Biochemist: This site mixes greasy side chains with many lysines and arginines and a few acids, so a binder must bury carbon without stranding charge. The target is a guanylate kinase-like domain-containing protein from Micromonosporaceae.

The target sequence: MLLLAGTSEAGKSSAGEYLATLGARRIKIRTILVRLSSGRETHHEGVQTREGFEYGEFIARLLESGGGEGPLAIESFIDVALADRVKQAWPARCAIMFITAPLPVRVRRLAEASGISAAAAQRVIRSKDERKRVNEQLSTWRVVTDYWIDNSADIVTFRTRVREAYESLQTTAGGTQP

The starting design, a 77-residue minibinder: MSREEMIEILSFLLRRLGASPRIRRRFAREAPYMSDRQLRQLLDYLFPAFSLDDDDGGDEGEEVDRFFQEFFDEMSQ

In silico complex, binder last:
Amino acid sequence: MLLLAGTSEAGKSSAGEYLATLGARRIKIRTILVRLSSGRETHHEGVQTREGFEYGEFIARLLESGGGEGPLAIESFIDVALADRVKQAWPARCAIMFITAPLPVRVRRLAEASGISAAAAQRVIRSKDERKRVNEQLSTWRVVTDYWIDNSADIVTFRTRVREAYESLQTTAGGTQP
Amino acid sequence: MSREEMIEILSFLLRRLGASPRIRRRFAREAPYMSDRQLRQLLDYLFPAFSLDDDDGGDEGEEVDRFFQEFFDEMSQ
């Protein structure tokens, strides 16, 4: 199983799409969070990090999703402690993939893809990263992450790194240290 | 944050969250006449919704449409 995380607008969705072409089963984390919150909530920043969130209950719902063919790819974790707890509790091979790029790169790409100014793109990205508490957790993400993917180069380079990580997870000899 | 920047971001967020063409067109028509406080209020609603993990929006469009429709109804009271 791959637990996807990363900085805002760094290419997590692009990685998830590519992993699906490789045979991974793509699951949105909110699909699981909705089952915890009586089916009404569509965001999980308050659910995942606040009062009433039960890591054990989340893990139980995730285990119910794990019964199919091929490895799962879960998009995406905001709470590093939750991702680490899932990795420890999962009964088969499980790894964390953290996708990032430099802020100027993420800003330029969002602005160009969406037709908005660089100032607007920067404000959007900074607001998302702040709400996710990405910078507060970054040193912990570096410690627990199995596959650290920098998406600052071209799409071919990015996909090659994602594929290499996926293939490494699928081999019995493929363990790595951060 | 300038009014132009607020309108720019709101238009972008409506697209990414899957708001209907009806709501997006009405926002475009009414945004120039909204106060700074009204624009800020809409940003305060949409930024939390947009902080979801997906770079592409999910199925939030109906919830966003409902909120904006209620907001427009209150403006015309």

Structural biologist: Every structure and outcome here is computed, and none is verified by measurement. We compare each mutant with the incumbent, the best design so far.

Biochemist: What is your verdict on leucine in place of the binder's Glu8?

Structural biologist: Very unfavourable; predicted binding drops sharply. Glu8, in the first helix, lies against the target's Ile116, Ser117 and Ala120 and hydrogen-bonds to Ser117's side chain and backbone. Leucine cannot make those bonds and only grazes Ile116. The binder shifts, suggesting that the glutamate anchors this helix.

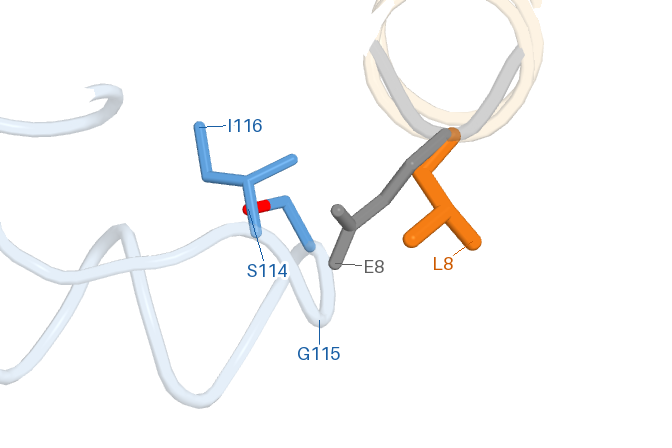
Leucine in place of Glu8 near target Ser114, Gly115 and Ile116, with the old binder overlaid on the new pose (old side chain gray, new orange, target residues blue). Throughout, dashed lines are the polar contacts of just the one model drawn; the text goes by what most predictions agree on, which may be fewer bonds.

Biochemist: Does binding rise with leucines in place of Phe12 and Gly58?

Structural biologist: No, it is predicted to fall. Phe12, also in the first helix, covers the target's Leu110, Ser114, Ile116 and Val124; leucine reaches only Leu110 and Val124. Loop residue 58 loses its faint contact with target Arg30. Poorer coverage of the greasy patch is plausibly responsible, but the mutations come together.

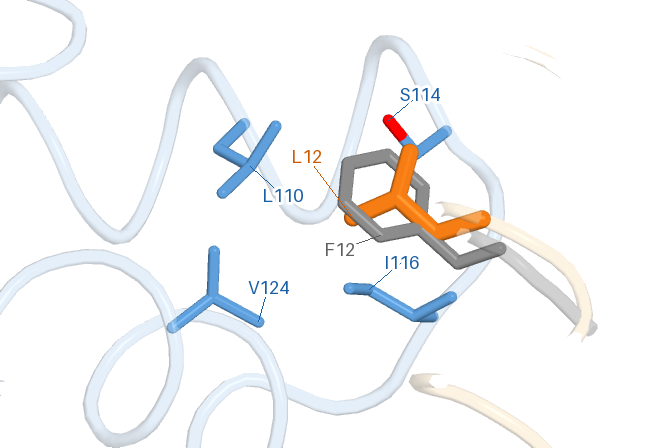
Leucine in place of Phe12, with target Leu110, Ser114, Ile116 and Val124.

Biochemist: With phenylalanine in place of Arg16 and histidine in place of Asp53, how does the binder compare with the incumbent?

Structural biologist: It is expected to bind worse. Arg16's salt bridge to target Glu9 disappears, and phenylalanine finds no lasting partner. In the loop, residue 53 leaves target Ser76 to lie against Arg30 and make a backbone hydrogen bond to Lys128. Either mutation could be costly.

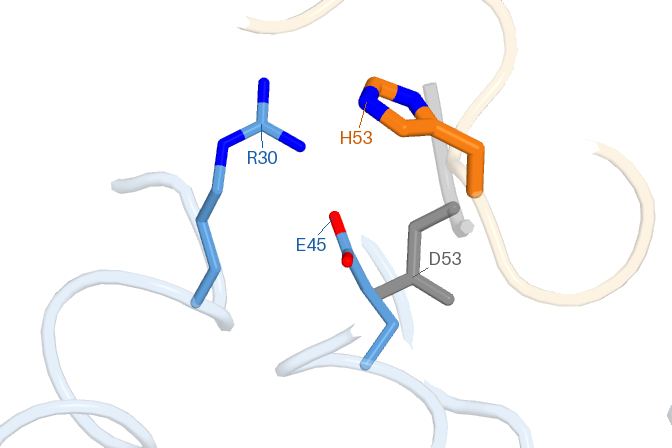
Histidine in place of Asp53 near target Arg30 and Glu45, with the old binder overlaid on the new pose.

Biochemist: Does proline in place of Glu8 impair binding?

Structural biologist: Yes, severely, in the prediction. The bonds to target Ser117 vanish again, and the binder's Phe12 loses target Ile116 and Val124. Proline may also disturb the helix, but leucine's similar result points to the missing carboxylate.

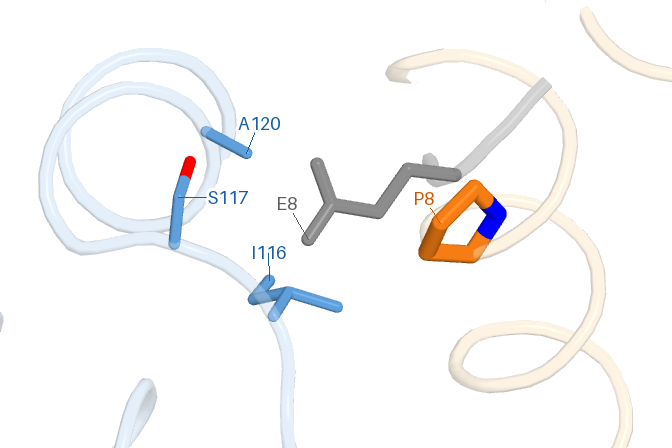
Proline in place of Glu8, with target Ile116, Ser117 and Ala120.

Biochemist: Is phenylalanine in place of Glu60 harmful or helpful?

Structural biologist: Helpful, the model says. This fourth-helix position trades a salt bridge with target Arg30 for packing against it, while the binder's Asp54 gains a hydrogen bond to target Ser76. An aromatic face can suit arginine's flat, charged end, perhaps better than an exposed ion pair does. This mutant becomes the incumbent.

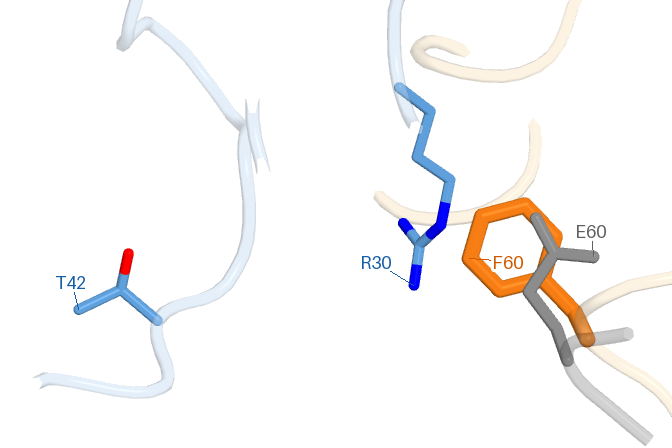
Phenylalanine in place of Glu60, with target Arg30 and Thr42.

Biochemist: Would aspartate in place of Met1, with leucine in place of Glu8, be worth keeping?

Structural biologist: No, predicted binding declines steeply. At the binder's tip, aspartate forms a salt bridge with target Arg123, where methionine only packed. But Leu8 again loses the Ser117 bonds, and the binder's Ile9 comes away from target Ala120 and Arg123. Leucine alone is very damaging, so the aspartate's own worth stays unknown.

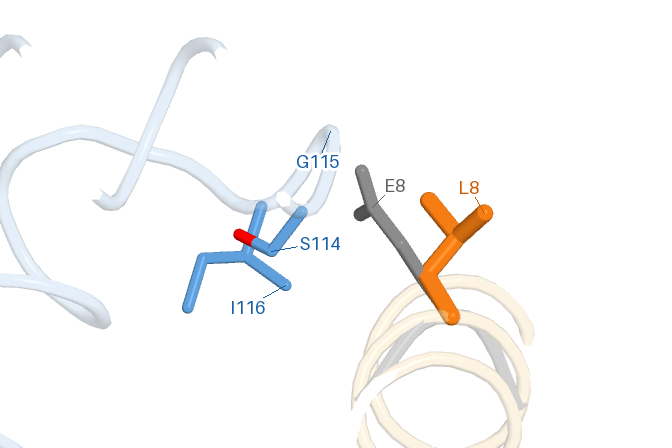
Leucine in place of Glu8 near target Ser114, Gly115 and Ile116, with the old binder overlaid on the new pose.

Biochemist: How do you judge aspartate in place of Pro48 plus glutamate in place of Arg66?

Structural biologist: Favourable; computed binding goes up. Pro48, in the third helix, merely rests against target Arg131. Aspartate forms a salt bridge with it, and the binder's Asp44 joins in. Residue 66 has no stable contact either way, though an acid may suit this basic site. Neither mutation can take sole credit, and both enter the incumbent.

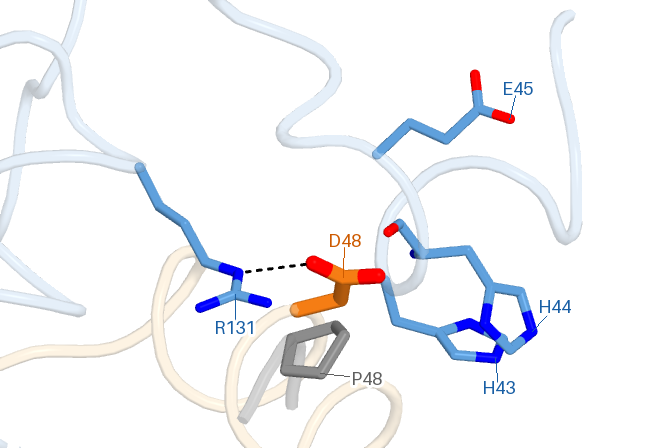
Aspartate in place of Pro48, with target His43, His44, Glu45 and Arg131.

Biochemist: Does tyrosine in place of Arg15 raise binding?

Structural biologist: No, the prediction stays about flat. Arg15, in the first helix, hydrogen-bonds to the backbone of target Ser114, whereas tyrosine makes no persistent contact. That bond appears dispensable, but the incumbent stands.

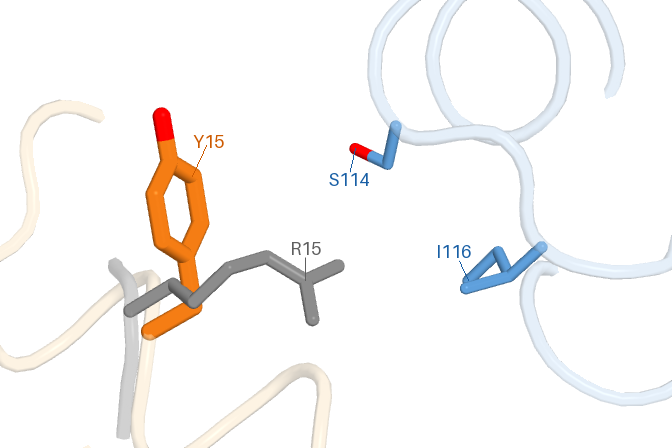
Tyrosine in place of Arg15, with target Ser114 and Ile116.

Biochemist: How does valine in place of Ala49 compare with the incumbent?

Structural biologist: It is predicted to bind better, and is carried forward. Alanine brushes target His43 and valine brushes His44, which explains little. However, the binder's Phe50, Ser51 and Leu52 gain packing against target Val124, Arg131 and His44, respectively, so valine may help indirectly by reseating the third helix.

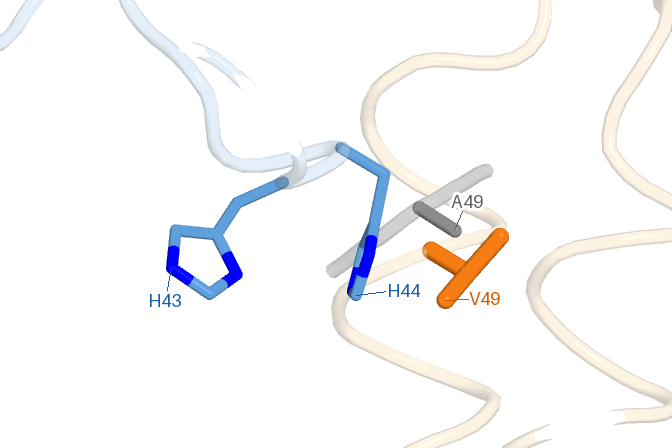
Valine in place of Ala49, with target His43 and His44.

Biochemist: Is binding impaired by leucine in place of Phe60?

Structural biologist: Yes, according to the model. Leucine still lies against target Arg30, but the binder's Asp53 loses its salt bridge to target Lys128. Greasy contact alone seems insufficient here; the flat ring probably matters.

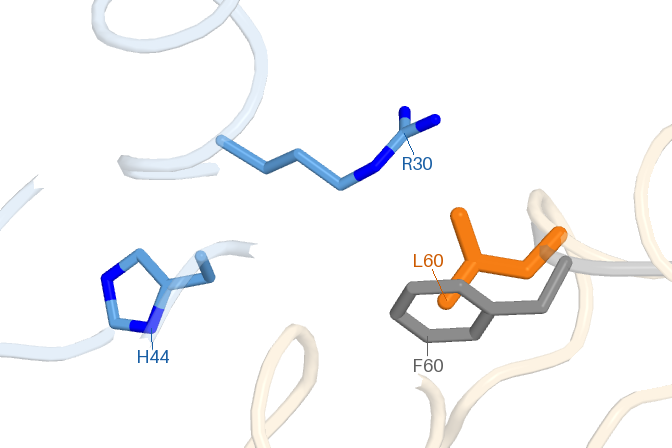
Leucine in place of Phe60, with target Arg30 and His44.

Biochemist: Does alanine in place of Phe60 help or harm?

Structural biologist: It harms the modelled complex. Alanine gives up target Arg30 and touches His43 instead, while the binder's acidic loop rearranges its contacts. With glutamate, leucine and alanine all behind phenylalanine, an aromatic partner for Arg30 is the simplest reading.

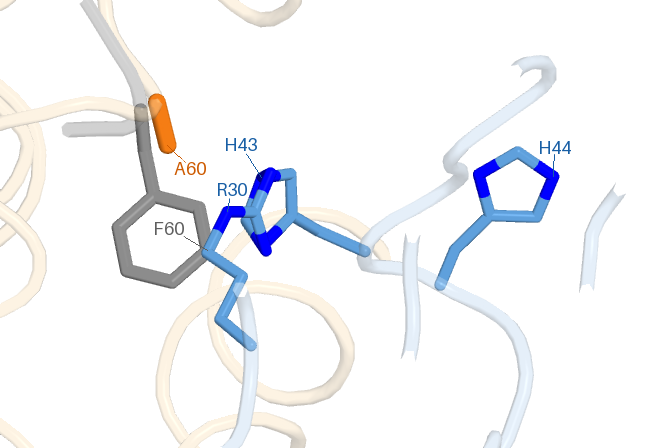
Alanine in place of Phe60, with target Arg30, His43 and His44.

Biochemist: Should we keep asparagine in place of Phe47 with leucine in place of Glu63?

Structural biologist: Not especially; expected binding barely changes, so the incumbent stays. In the third helix, Phe47 spans target Val124, Ser127 and Arg131, and asparagine keeps only Arg131. In the fourth, Leu63 touches target His43, replacing glutamate's packing and hydrogen bond with His44. The contacts don't explain why these losses cost so little.

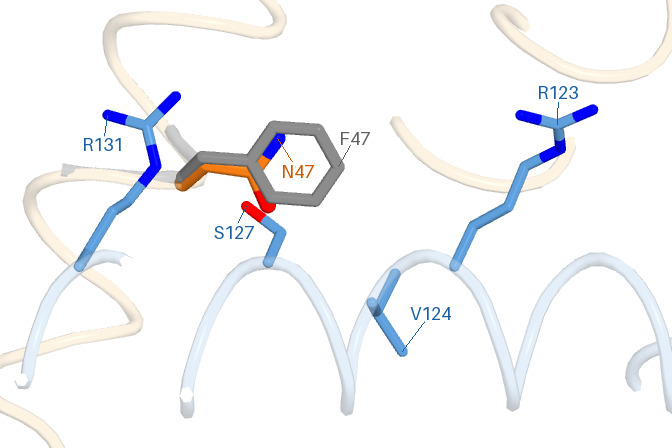
Asparagine in place of Phe47, with target Arg123, Val124, Ser127 and Arg131.

Biochemist: And your verdict on methionine in place of Glu63?

Structural biologist: Neutral; predicted binding is level, and the mutation is not kept. Methionine leaves target His44 and rests against Glu41. Again the hydrogen bond goes at no evident cost, suggesting a tolerant position.

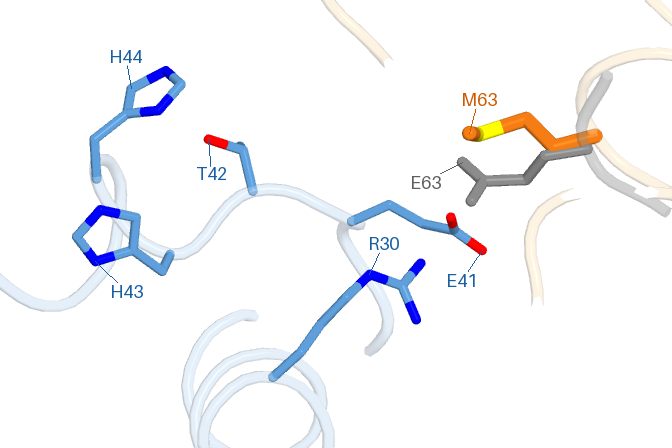
Methionine in place of Glu63, with target Arg30, Glu41, Thr42, His43 and His44.

Biochemist: Does binding go up with tryptophan in place of Phe47 and leucine in place of Asp55?

Structural biologist: No, it is predicted to fall a long way. Tryptophan keeps phenylalanine's partners. Loop residue Asp55, however, has salt bridges to target Lys12 and Lys128 and hydrogen bonds with Glu9 and Ser13. Leucine abandons them for target Ile29, Ile78 and the Arg30 backbone, and the binder's Asp54 loses target Lys28. I suspect the disrupted polar network, though tryptophan's bulk may contribute.

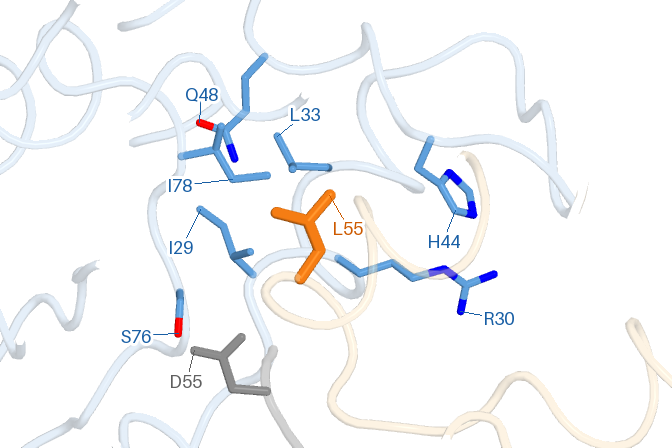
Leucine in place of Asp55 near target Ile29, Arg30, Ser76 and Ile78, with the old binder overlaid on the new pose.

Biochemist: Where does leucine in place of Glu5 stand against the incumbent?

Structural biologist: It should bind comparably, by the prediction, and is not adopted. This first-helix position exchanges a salt bridge with target Arg123 for packing on Ala119 and Ala120. The new nonpolar contact may offset the lost ion pair.

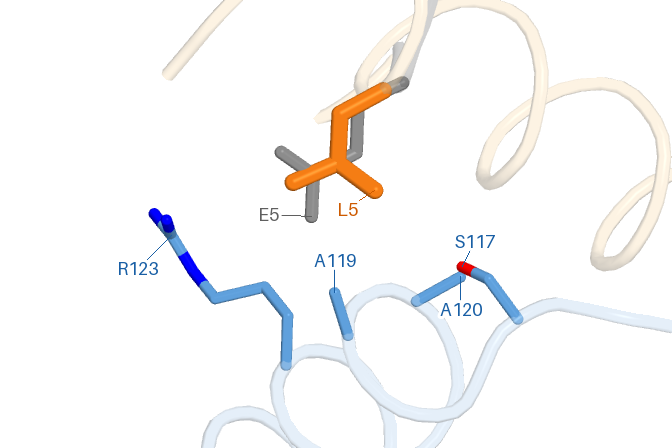
Leucine in place of Glu5, with target Ser117, Ala119, Ala120 and Arg123.

Biochemist: Do asparagine in place of Asp48 and lysine in place of Ser51 weaken binding?

Structural biologist: No, computed binding is left about intact. Asparagine holds target Arg131 by a hydrogen bond instead of a salt bridge. Ser51 touches Arg131 too, and the longer lysine also reaches target Glu45 and Lys132. A neutral polar residue may suffice at 48, unless lysine is compensating. The incumbent stays.

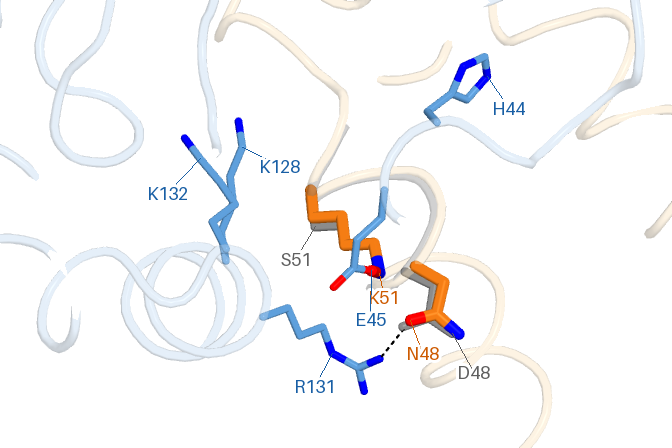
Lysine in place of Ser51 and asparagine in place of Asp48, with target His44, Glu45, Lys128, Arg131 and Lys132.

Biochemist: Which design is best overall?

Structural biologist: The one carrying Asp48, Val49, Phe60 and Glu66. It is predicted to bind far better than the starting design, with a confidently modelled interface.

Its sequence: MSREEMIEILSFLLRRLGASPRIRRRFAREAPYMSDRQLRQLLDYLFDVFSLDDDDGGDFGEEVDEFFQEFFDEMSQ

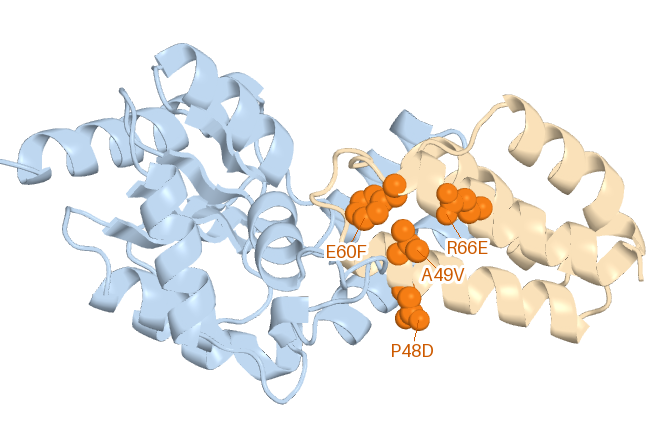
The final complex, with the target pale blue, the binder pale orange and side chains that differ from the start as orange spheres.

Biochemist: So what does this target want from a binder?

Structural biologist: The predictions most clearly favor glutamate at binder position 8, bonding to target Ser117, and phenylalanine at 60, against target Arg30. They also favor valine over alanine at 49.

Paired mutations give less certain support to the binder's Phe12 on the target's greasy patch around Leu110 and Val124, Arg16 opposite target Glu9, and an acid or amide at 48 facing target Arg131. They also suggest keeping the binder's loop acidic, especially Asp55 between target Lys12 and Lys128. Binder positions 5, 15 and 63 look tolerant.

The things to avoid, in these models, are leucine or proline at 8, giving up the ring at 60, and probably a greasy side chain at 55.